# Designing a minibinder against a putative amidase

The target is the putative N-acetylmuramoyl-L-alanine amidase from Buchnera aphidicola subsp. Baizongia pistaciae.

Target sequence: MIIAIDAGHGGQDPGAIGKNKFQEKNITLSIAKKLTKLLNHTNFFKAVMIRRGNYFLSVFKRTQIAEKYHANLLISIHANSSKNRKISGVSIWVLPKNVHNTRIQKHKLNKKTKNIHKKINTKTSKFKNFYEIEYDLAKIIIQELRKVSTLNQKKPKYAKFGILKFSQFPSILVETGFISNPIEEQHLNKKFYQNLISKSISIALKKYFLKRIKQYN

Starting binder: MEFLLAFLPGLRPEGFAGDPKKLQIMREMKDAAQEFVRKYPDDNDPAYDREFRKLAKTVQRLLARL

The two are predicted to dock like this:
């Protein structure tokens, strides 16, 4: 089971910057490293980092790297920002079901399509299960994260983020808190909090796996 | 197994109906997972990660027989 870990931003893209000048790119890399280590200790998950250092990658390059590793799942790590500095909490983001049809449309722009019937069936079948996997996994991650942090929302959120939209495999985005909130900025920069977040995500993946095995009839 | 079916398309329940050996392997994986959850329900248990690794090795060996 290969999981691509996408540390958001990097290089000349610092991501969001908190009032105390902590940069999202460093927080995301630190959490991604910790999560990768935890998953690789499971003897079941094989986690691969898309970004391992302080350099820039485009969204397309991130998806290409994950495809090259044969990822079965992508987890993108971010920290949120708002003009309202009181807003707080973790959230999990998934692609809306209707936007999975946009992935199908993107494949149709390939000029070497030869069979409309075969093409439609293949695309529909490929993307149909991704939404169910993403939403169910996101719910379990939320259930684990609420034990160690404030939730921004009790349910998965929807967005058309490029890393979600252009991925060829189930993909979720974790907002680990609001770097724009001064209290959360300080927590996001602490190794202790980074360990708690990474541990919670790793446990959620184990629980999701166990749930799926147990539900077999 | 829906998680596994998403990553292993040949593992649909209907695909196993005529193969008693594959159905038994799937039952063994389910039983091992159920026993783990029964014995280690608390993820704060110091043994949880160790015993999950043992379960993961068992599941990987069973998957290799499919």
């Amino acid at each position: 089971m290969i999981i691509a870990i996408d540390a958001g931003h990097g290089g000349q893209d610092p991501g969001a910057i908190g009032k105390n000048k902590f940069q999202e790119k460093n927080i995301t890399l630190s959490i991604a490293k910790k999560l990768t280590k935890l998953l690789n200790h499971t003897n079941f998950f094989k986690a691969v980092m898309i970004r391992r250092g302080n350099y820039f990658l485009s969204v397309f390059k991130r998806t290409q790297i994950a495809e090259k590793y044969h990822a079965n799942l992508l987890i993108s790590i971010h920290a949120n920002s708002s003009k309202n500095r009181k807003i707080s909490g973790v959230s999990i983001w998934v692609l809306p079901k209707n936007v999975h049809n946009t992935r199908i449309q993107k494949h149709k722009l390939n000029k070497k399509t030869k069979n409309i019937h075969k093409k439609i069936n293949t695309k529909t079948s490929k993307f149909k299960n991704f939404y169910e996997i993403e939403y169910d996994l996101a719910k379990i991650i939320i259930q684990e994260l609420r034990k160690v942090s404030t939730l921004n929302q009790k349910k998965p959120k929807y967005a058309k983020f490029g890393i979600l939209k252009f991925s060829q495999f189930p993909s979720i985005l974790v907002e680990t808190g609001f770097i724009s909130n001064p209290i959360e900025e300080q927590h996001l920069n602490k190794k202790f909090y980074q360990n708690l977040i990474s541990k919670s995500i790793s446990i959620a993946l184990k629980k999701y796996f166990l749930k799926r095995i147990k539900q077999y009839n | 197994m829906e998680f596994l079916l998403a990553f292993l398309p040949g593992l649909r329940p209907e695909g196993f109906a005529g193969d008693p050996k594959k159905l038994q392997i799937m039952r063994e994986m389910k039983d091992a997972a159920q026993e783990f959850v029964r014995k280690y329900p608390d993820d704060n248990d110091p043994a949880y990660d160790r015993e999950f690794r043992k379960l993961a090795k068992t599941v990987q060996r069973l998957l290799a027989r499919l």

All structures and outcomes here are computed from predicted interfaces, not measured.

## Variant 1

Problem: Binder M1 rests on target Y216, and F3 on target M1, Y208 and R212. Binder D49 forms salt bridges with target K199 and K206, while L63 has no regular partner. What is your call on M1Q, F3Y, D49Y and L63F: keep, cut or indifferent?

Solution: Cut; predicted binding worsens greatly, and the binder cannot be placed reliably. Losing the charge of D49 may contribute, but the changes cannot be separated.

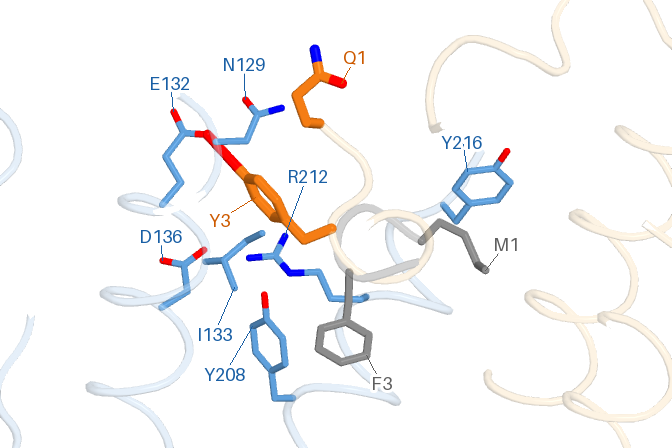
F3Y and M1Q near target Y208, R212 and Y216, with old side chains gray, new ones orange and target residues blue. Only one of the repeated predictions is pictured each time, with dashes for its possible hydrogen bonds; the text counts only contacts that most of the models share.

## Variant 2

Problem: Binder E2 lacks a stable contact, F7 meets target M1, K30 meets target K214 and Y216, and R53 lies against target H41, T42 and N43. After E2W, F7L, K30R and R53K, is binding more or less avid?

Solution: Apparently neither; predicted binding is about level, so the parent sequence stays. In a shifted pose, L7 and R30 reach target I213, W2 grazes target T122, and K53 hydrogen-bonds to the target's H41 backbone. Three swaps are conservative, which may explain the tolerance.

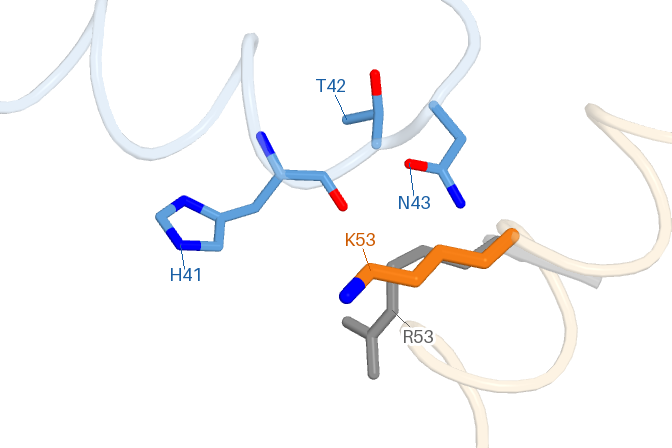
R53K beside target H41, T42 and N43.

## Variant 3

Problem: Binder F3, in the first helix, sits against target M1, Y208 and R212. Is it true that F3W leaves binding unaffected?

Solution: No, predicted binding drops. W3 keeps target M1 but exchanges the other partners for target N72, with a hydrogen bond. The larger ring may fit poorly in this parent sequence.

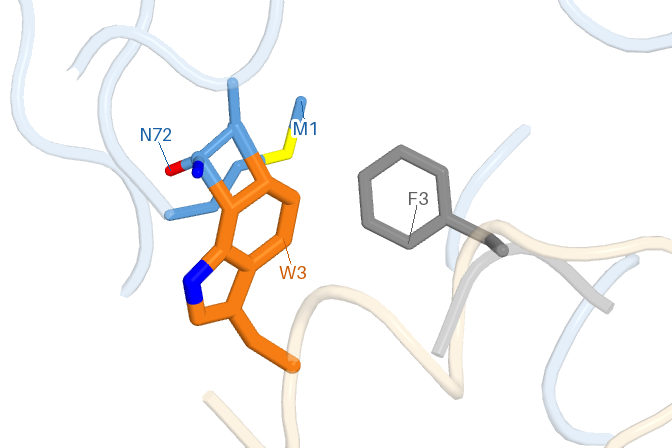
F3W near target M1 and N72, with the old binder overlaid on the new pose.

## Variant 4

Problem: Binder Q60, in the third helix, hydrogen-bonds to the target's N43 backbone and leans on target F44. Could you tell me whether Q60N is likely to hurt?

Solution: No, it is predicted to help, and Q60N joins the parent sequence. N60 keeps the hydrogen bond but leaves F44, while binder V37 gains target L210. The shorter amide perhaps lets the helices settle more comfortably.

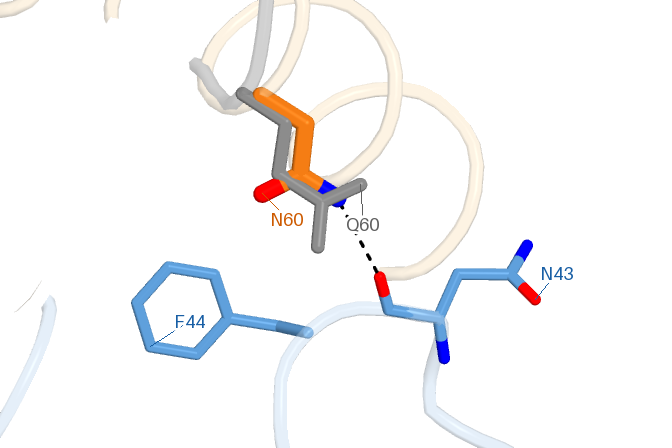
Q60N beside target N43 and F44.

## Variant 5

Problem: Binder K30 contacts target K214 and N217, and R53 contacts target T42 and N43. Binder R12 and K57 graze target Y216 and N43, respectively. What would you expect from R12L, K30W, R53T and K57Y?

Solution: Expect much weaker binding. No dependable pose emerges, so contacts cannot explain the loss, though every change removes a positive charge.

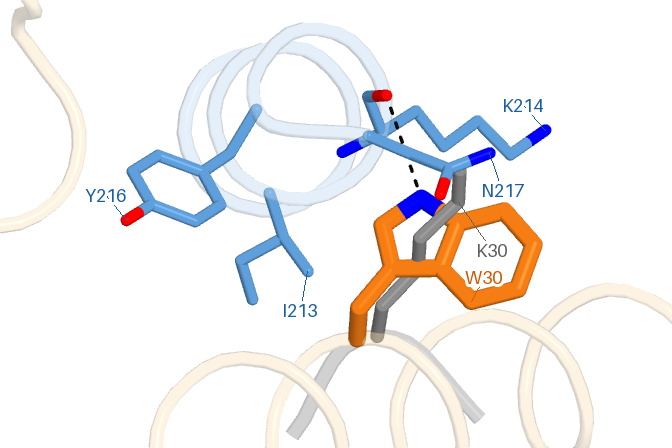
K30W near target I213, K214, Y216 and N217.

## Variant 6

Problem: Binder L4 has no lasting contact, F7 meets target M1, Y208 and F209, and Q34 meets target K214. Binder loop residue D43 rests on target I203 and pairs with target K147 and K207. Is the L4Q, F7W, Q34Y and D43Y variant worse than the parent sequence?

Solution: Yes, it is predicted to be far worse. The pose moves, Q4 skims target N72, and W7 retains only target M1. Both tyrosines preserve the packing, but the D43 salt bridges vanish, as does the one from binder D49 to target K199. These losses may add up.

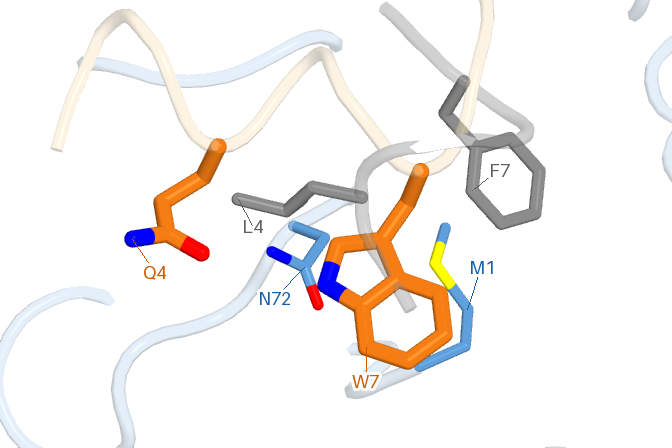
F7W and L4Q near target M1 and N72, with the old binder overlaid on the new pose.

## Variant 7

Problem: Binder L5, in the first helix, makes no consistent target contact. Your call on L5Y: keep, cut or indifferent?

Solution: Keep; predicted binding improves slightly, and L5Y is carried forward. Y5 finds no regular partner either, and binder D43 loses its bridge to target K147, so the contacts leave the gain unexplained.

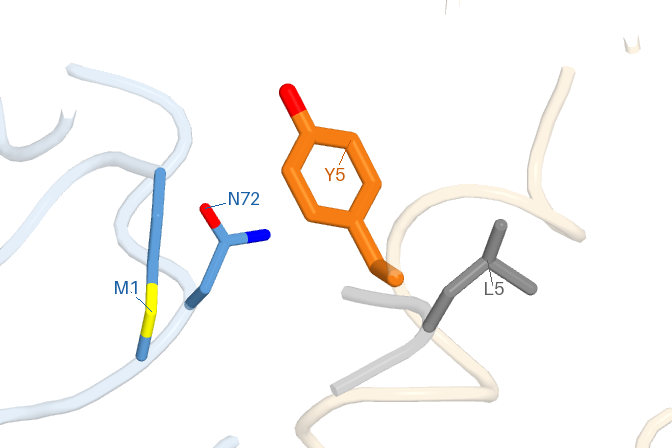
L5Y with target M1 and N72, the old binder overlaid on the new pose.

## Variant 8

Problem: Binder loop residues G10 and R12 lack stable partners, M26 meets target Y216, and K30 meets target K214 and Y216. After G10S, R12N, M26I and K30R, is binding more or less avid?

Solution: Far less avid, the prediction suggests. Yet S10 hydrogen-bonds to target R212, N12 reaches target T124, and I26 and R30 keep their partners. K30R is tolerated in variant 2, so suspicion falls elsewhere, perhaps on losing a flexible glycine or putting branched isoleucine in a helix.

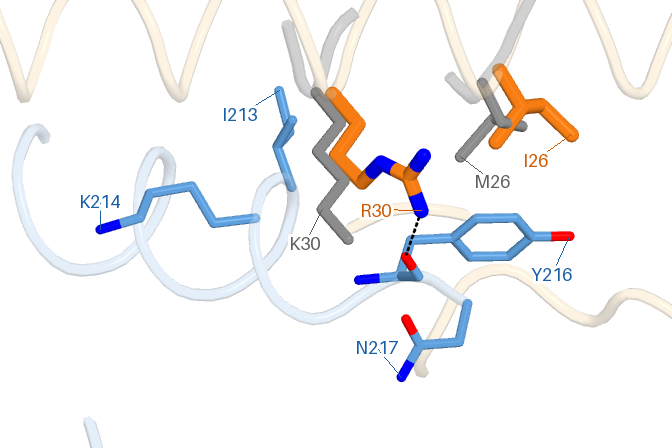
K30R and M26I near target I213, K214 and Y216.

## Variant 9

Problem: Binder F7 now only brushes target R212. Is it true that F7Q leaves binding unaffected?

Solution: Yes, predicted binding is essentially unaffected, and the parent sequence keeps F7. The pose shifts and Q7 has no settled partner. A ring so lightly engaged presumably has little to lose.

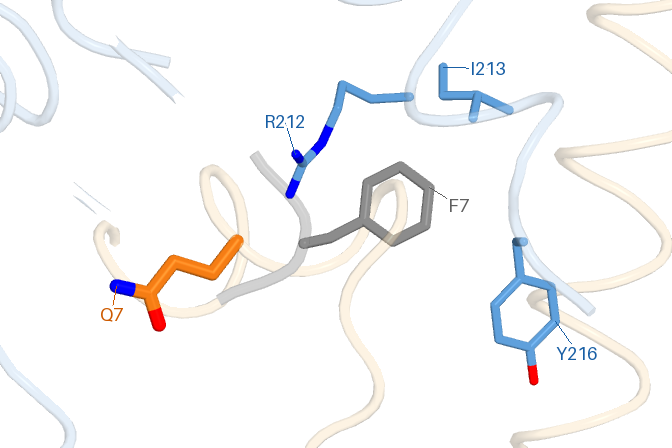
F7Q with target R212, I213 and Y216.

## Variant 10

Problem: Binder L8 touches target M1, and L23 skims target Y216. In the binder's third helix, F52 lies against target T42, K206 and L210, and A56 against target N43 and F44. Could you say whether L8V, L23Y, F52Y and A56L are likely to hurt?

Solution: Yes, predicted binding suffers badly, and no convincing placement emerges. Extra bulk at positions 52 and 56 could crowd the interface, though neither is tested alone.

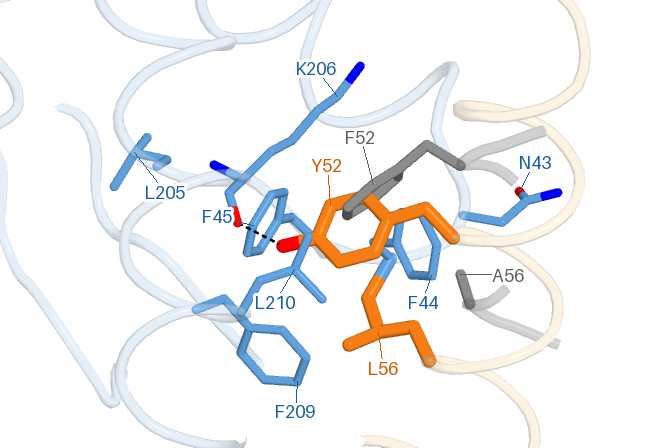
F52Y and A56L near target N43, F44, K206 and L210.

## Variant 11

Problem: Binder A56 rests on target N43 and F44. Lighter touches join binder F7 to target R212, V37 to target L210 and K214, and L63 to target F44. What would you expect from F7M, V37D, A56G and L63V?

Solution: Expect roughly unchanged binding; nothing is adopted. As the pose shifts, M7 meets target I213 and D37 forms a salt bridge with target K214, while G56 makes only faint contact and V63 disengages. Gains and losses may cancel.

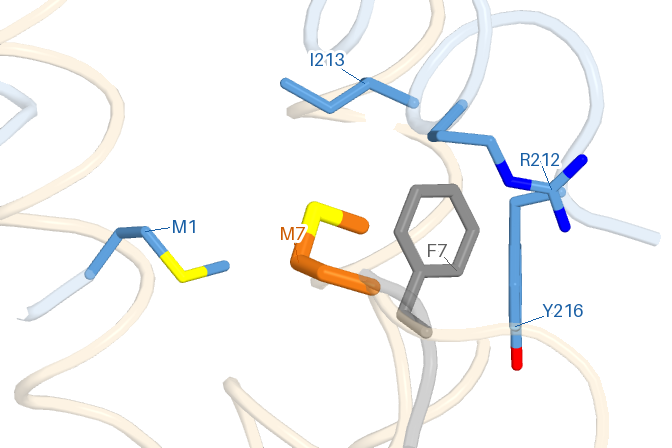
F7M near target M1, R212, I213 and Y216.

## Variant 12

Problem: Binder P9 has no regular partner, K30 holds target K214 and Y216, V37 grazes target L210 and K214, and A56 meets target N43 and F44. Is the P9L, K30R, V37A and A56I variant worse than the parent sequence?

Solution: Yes, predicted binding is far worse. The binder adopts a different pose, with I56 on target Y216 and L9, R30 and A37 unengaged. Together with variant 10, this hints that position 56 has little room.

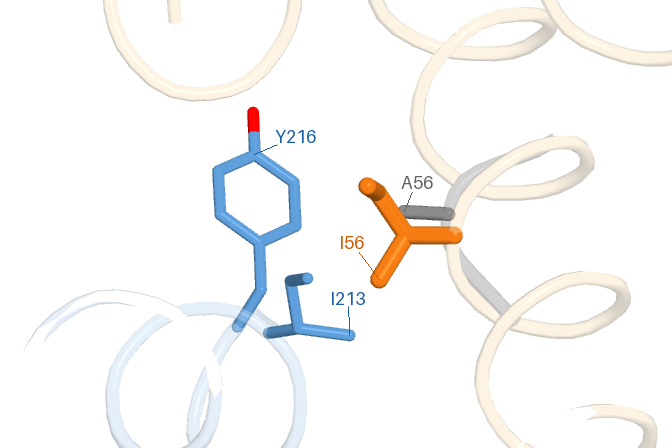
A56I near target I213 and Y216, with the old binder overlaid on the new pose.

## Variant 13

Problem: Binder E2 and F3 currently lack stable contacts, and M29 grazes target I213. Binder D43 rests on target I203 and pairs with target K207, but lies near the like-charged target E144. Your call on E2D, F3W, M29I and D43P: keep, cut or indifferent?

Solution: Keep; predicted binding improves slightly, and all four enter the parent sequence. P43 preserves the packing, W3 finds target F44, and D2 and I29 behave like their predecessors. Relief of repulsion may offset the lost salt bridge, but no change can take sole credit. F3W, unfavorable alone in variant 3, has a different partner here.

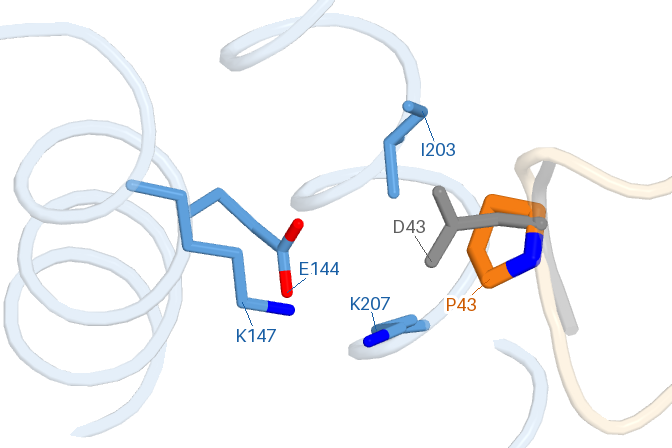
D43P near target E144, K147, I203 and K207.

## Variant 14

Problem: Binder F7 now nestles against target R212, I213 and Y216, with a backbone hydrogen bond to R212. After F7Q, is binding more or less avid?

Solution: Less avid, by prediction. The pose shifts, Q7 moves to target M1 and N72, and binder L8 loses target I133 and Y208. The change that is neutral in variant 9 probably costs more because the ring now has packing to lose.

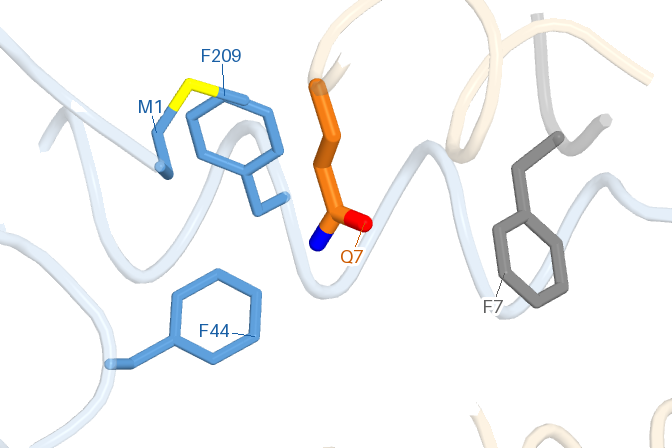
F7Q near target M1, F44 and F209, with the old binder overlaid on the new pose.

## Variant 15

Problem: Binder V59, in the third helix, touches target F44. Is it true that V59Y leaves binding unaffected?

Solution: Yes, predicted binding hardly moves, so V59 stays. Y59 keeps F44 and adds target I213, while binder L8 loses target Y208. There seems to be room for a ring, but no net reward.

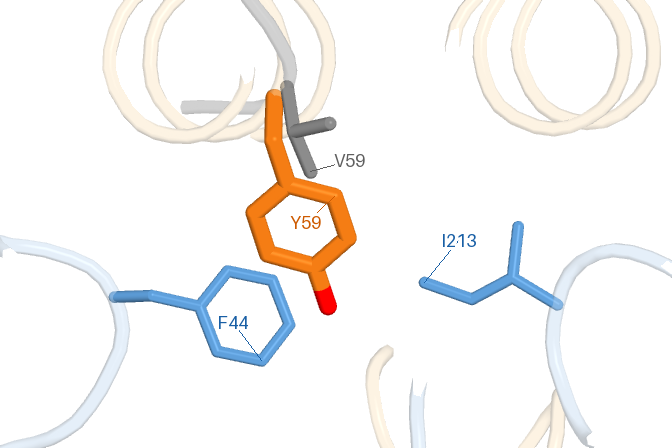
V59Y beside target F44 and I213.

## What the target wants

The best design is variant 13, carrying E2D, F3W, L5Y, M29I, D43P and Q60N. It is predicted to bind far better than the start, with moderate confidence in its interface.

Final binder: MDWLYAFLPGLRPEGFAGDPKKLQIMREIKDAAQEFVRKYPDPNDPAYDREFRKLAKTVNRLLARL

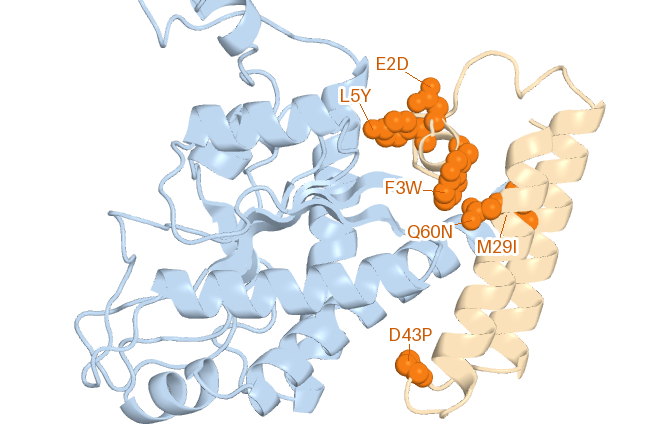
The final complex, with the target pale blue, the binder pale orange and side chains that differ from the start as orange spheres.

The predictions favor a largely hydrophobic binder face: W3, F52, A56 and V59 around target F44; F36, V37 and F52 on target L210; and F7 and A33 on target I213. Polar contacts accompany it, with binder D49 pairing with target K199 and K206, and binder K30 bonding to the target's Y216 backbone. Most of these positions are never tested alone.

Single changes support a short amide at binder position 60, tyrosine slightly at 5, and phenylalanine over glutamine at 7 once that ring is engaged. Combined changes more tentatively favor a small residue at 56 and an acid at 49, and allow proline at 43. They argue against crowding positions 52 and 56 or removing several positive charges at once.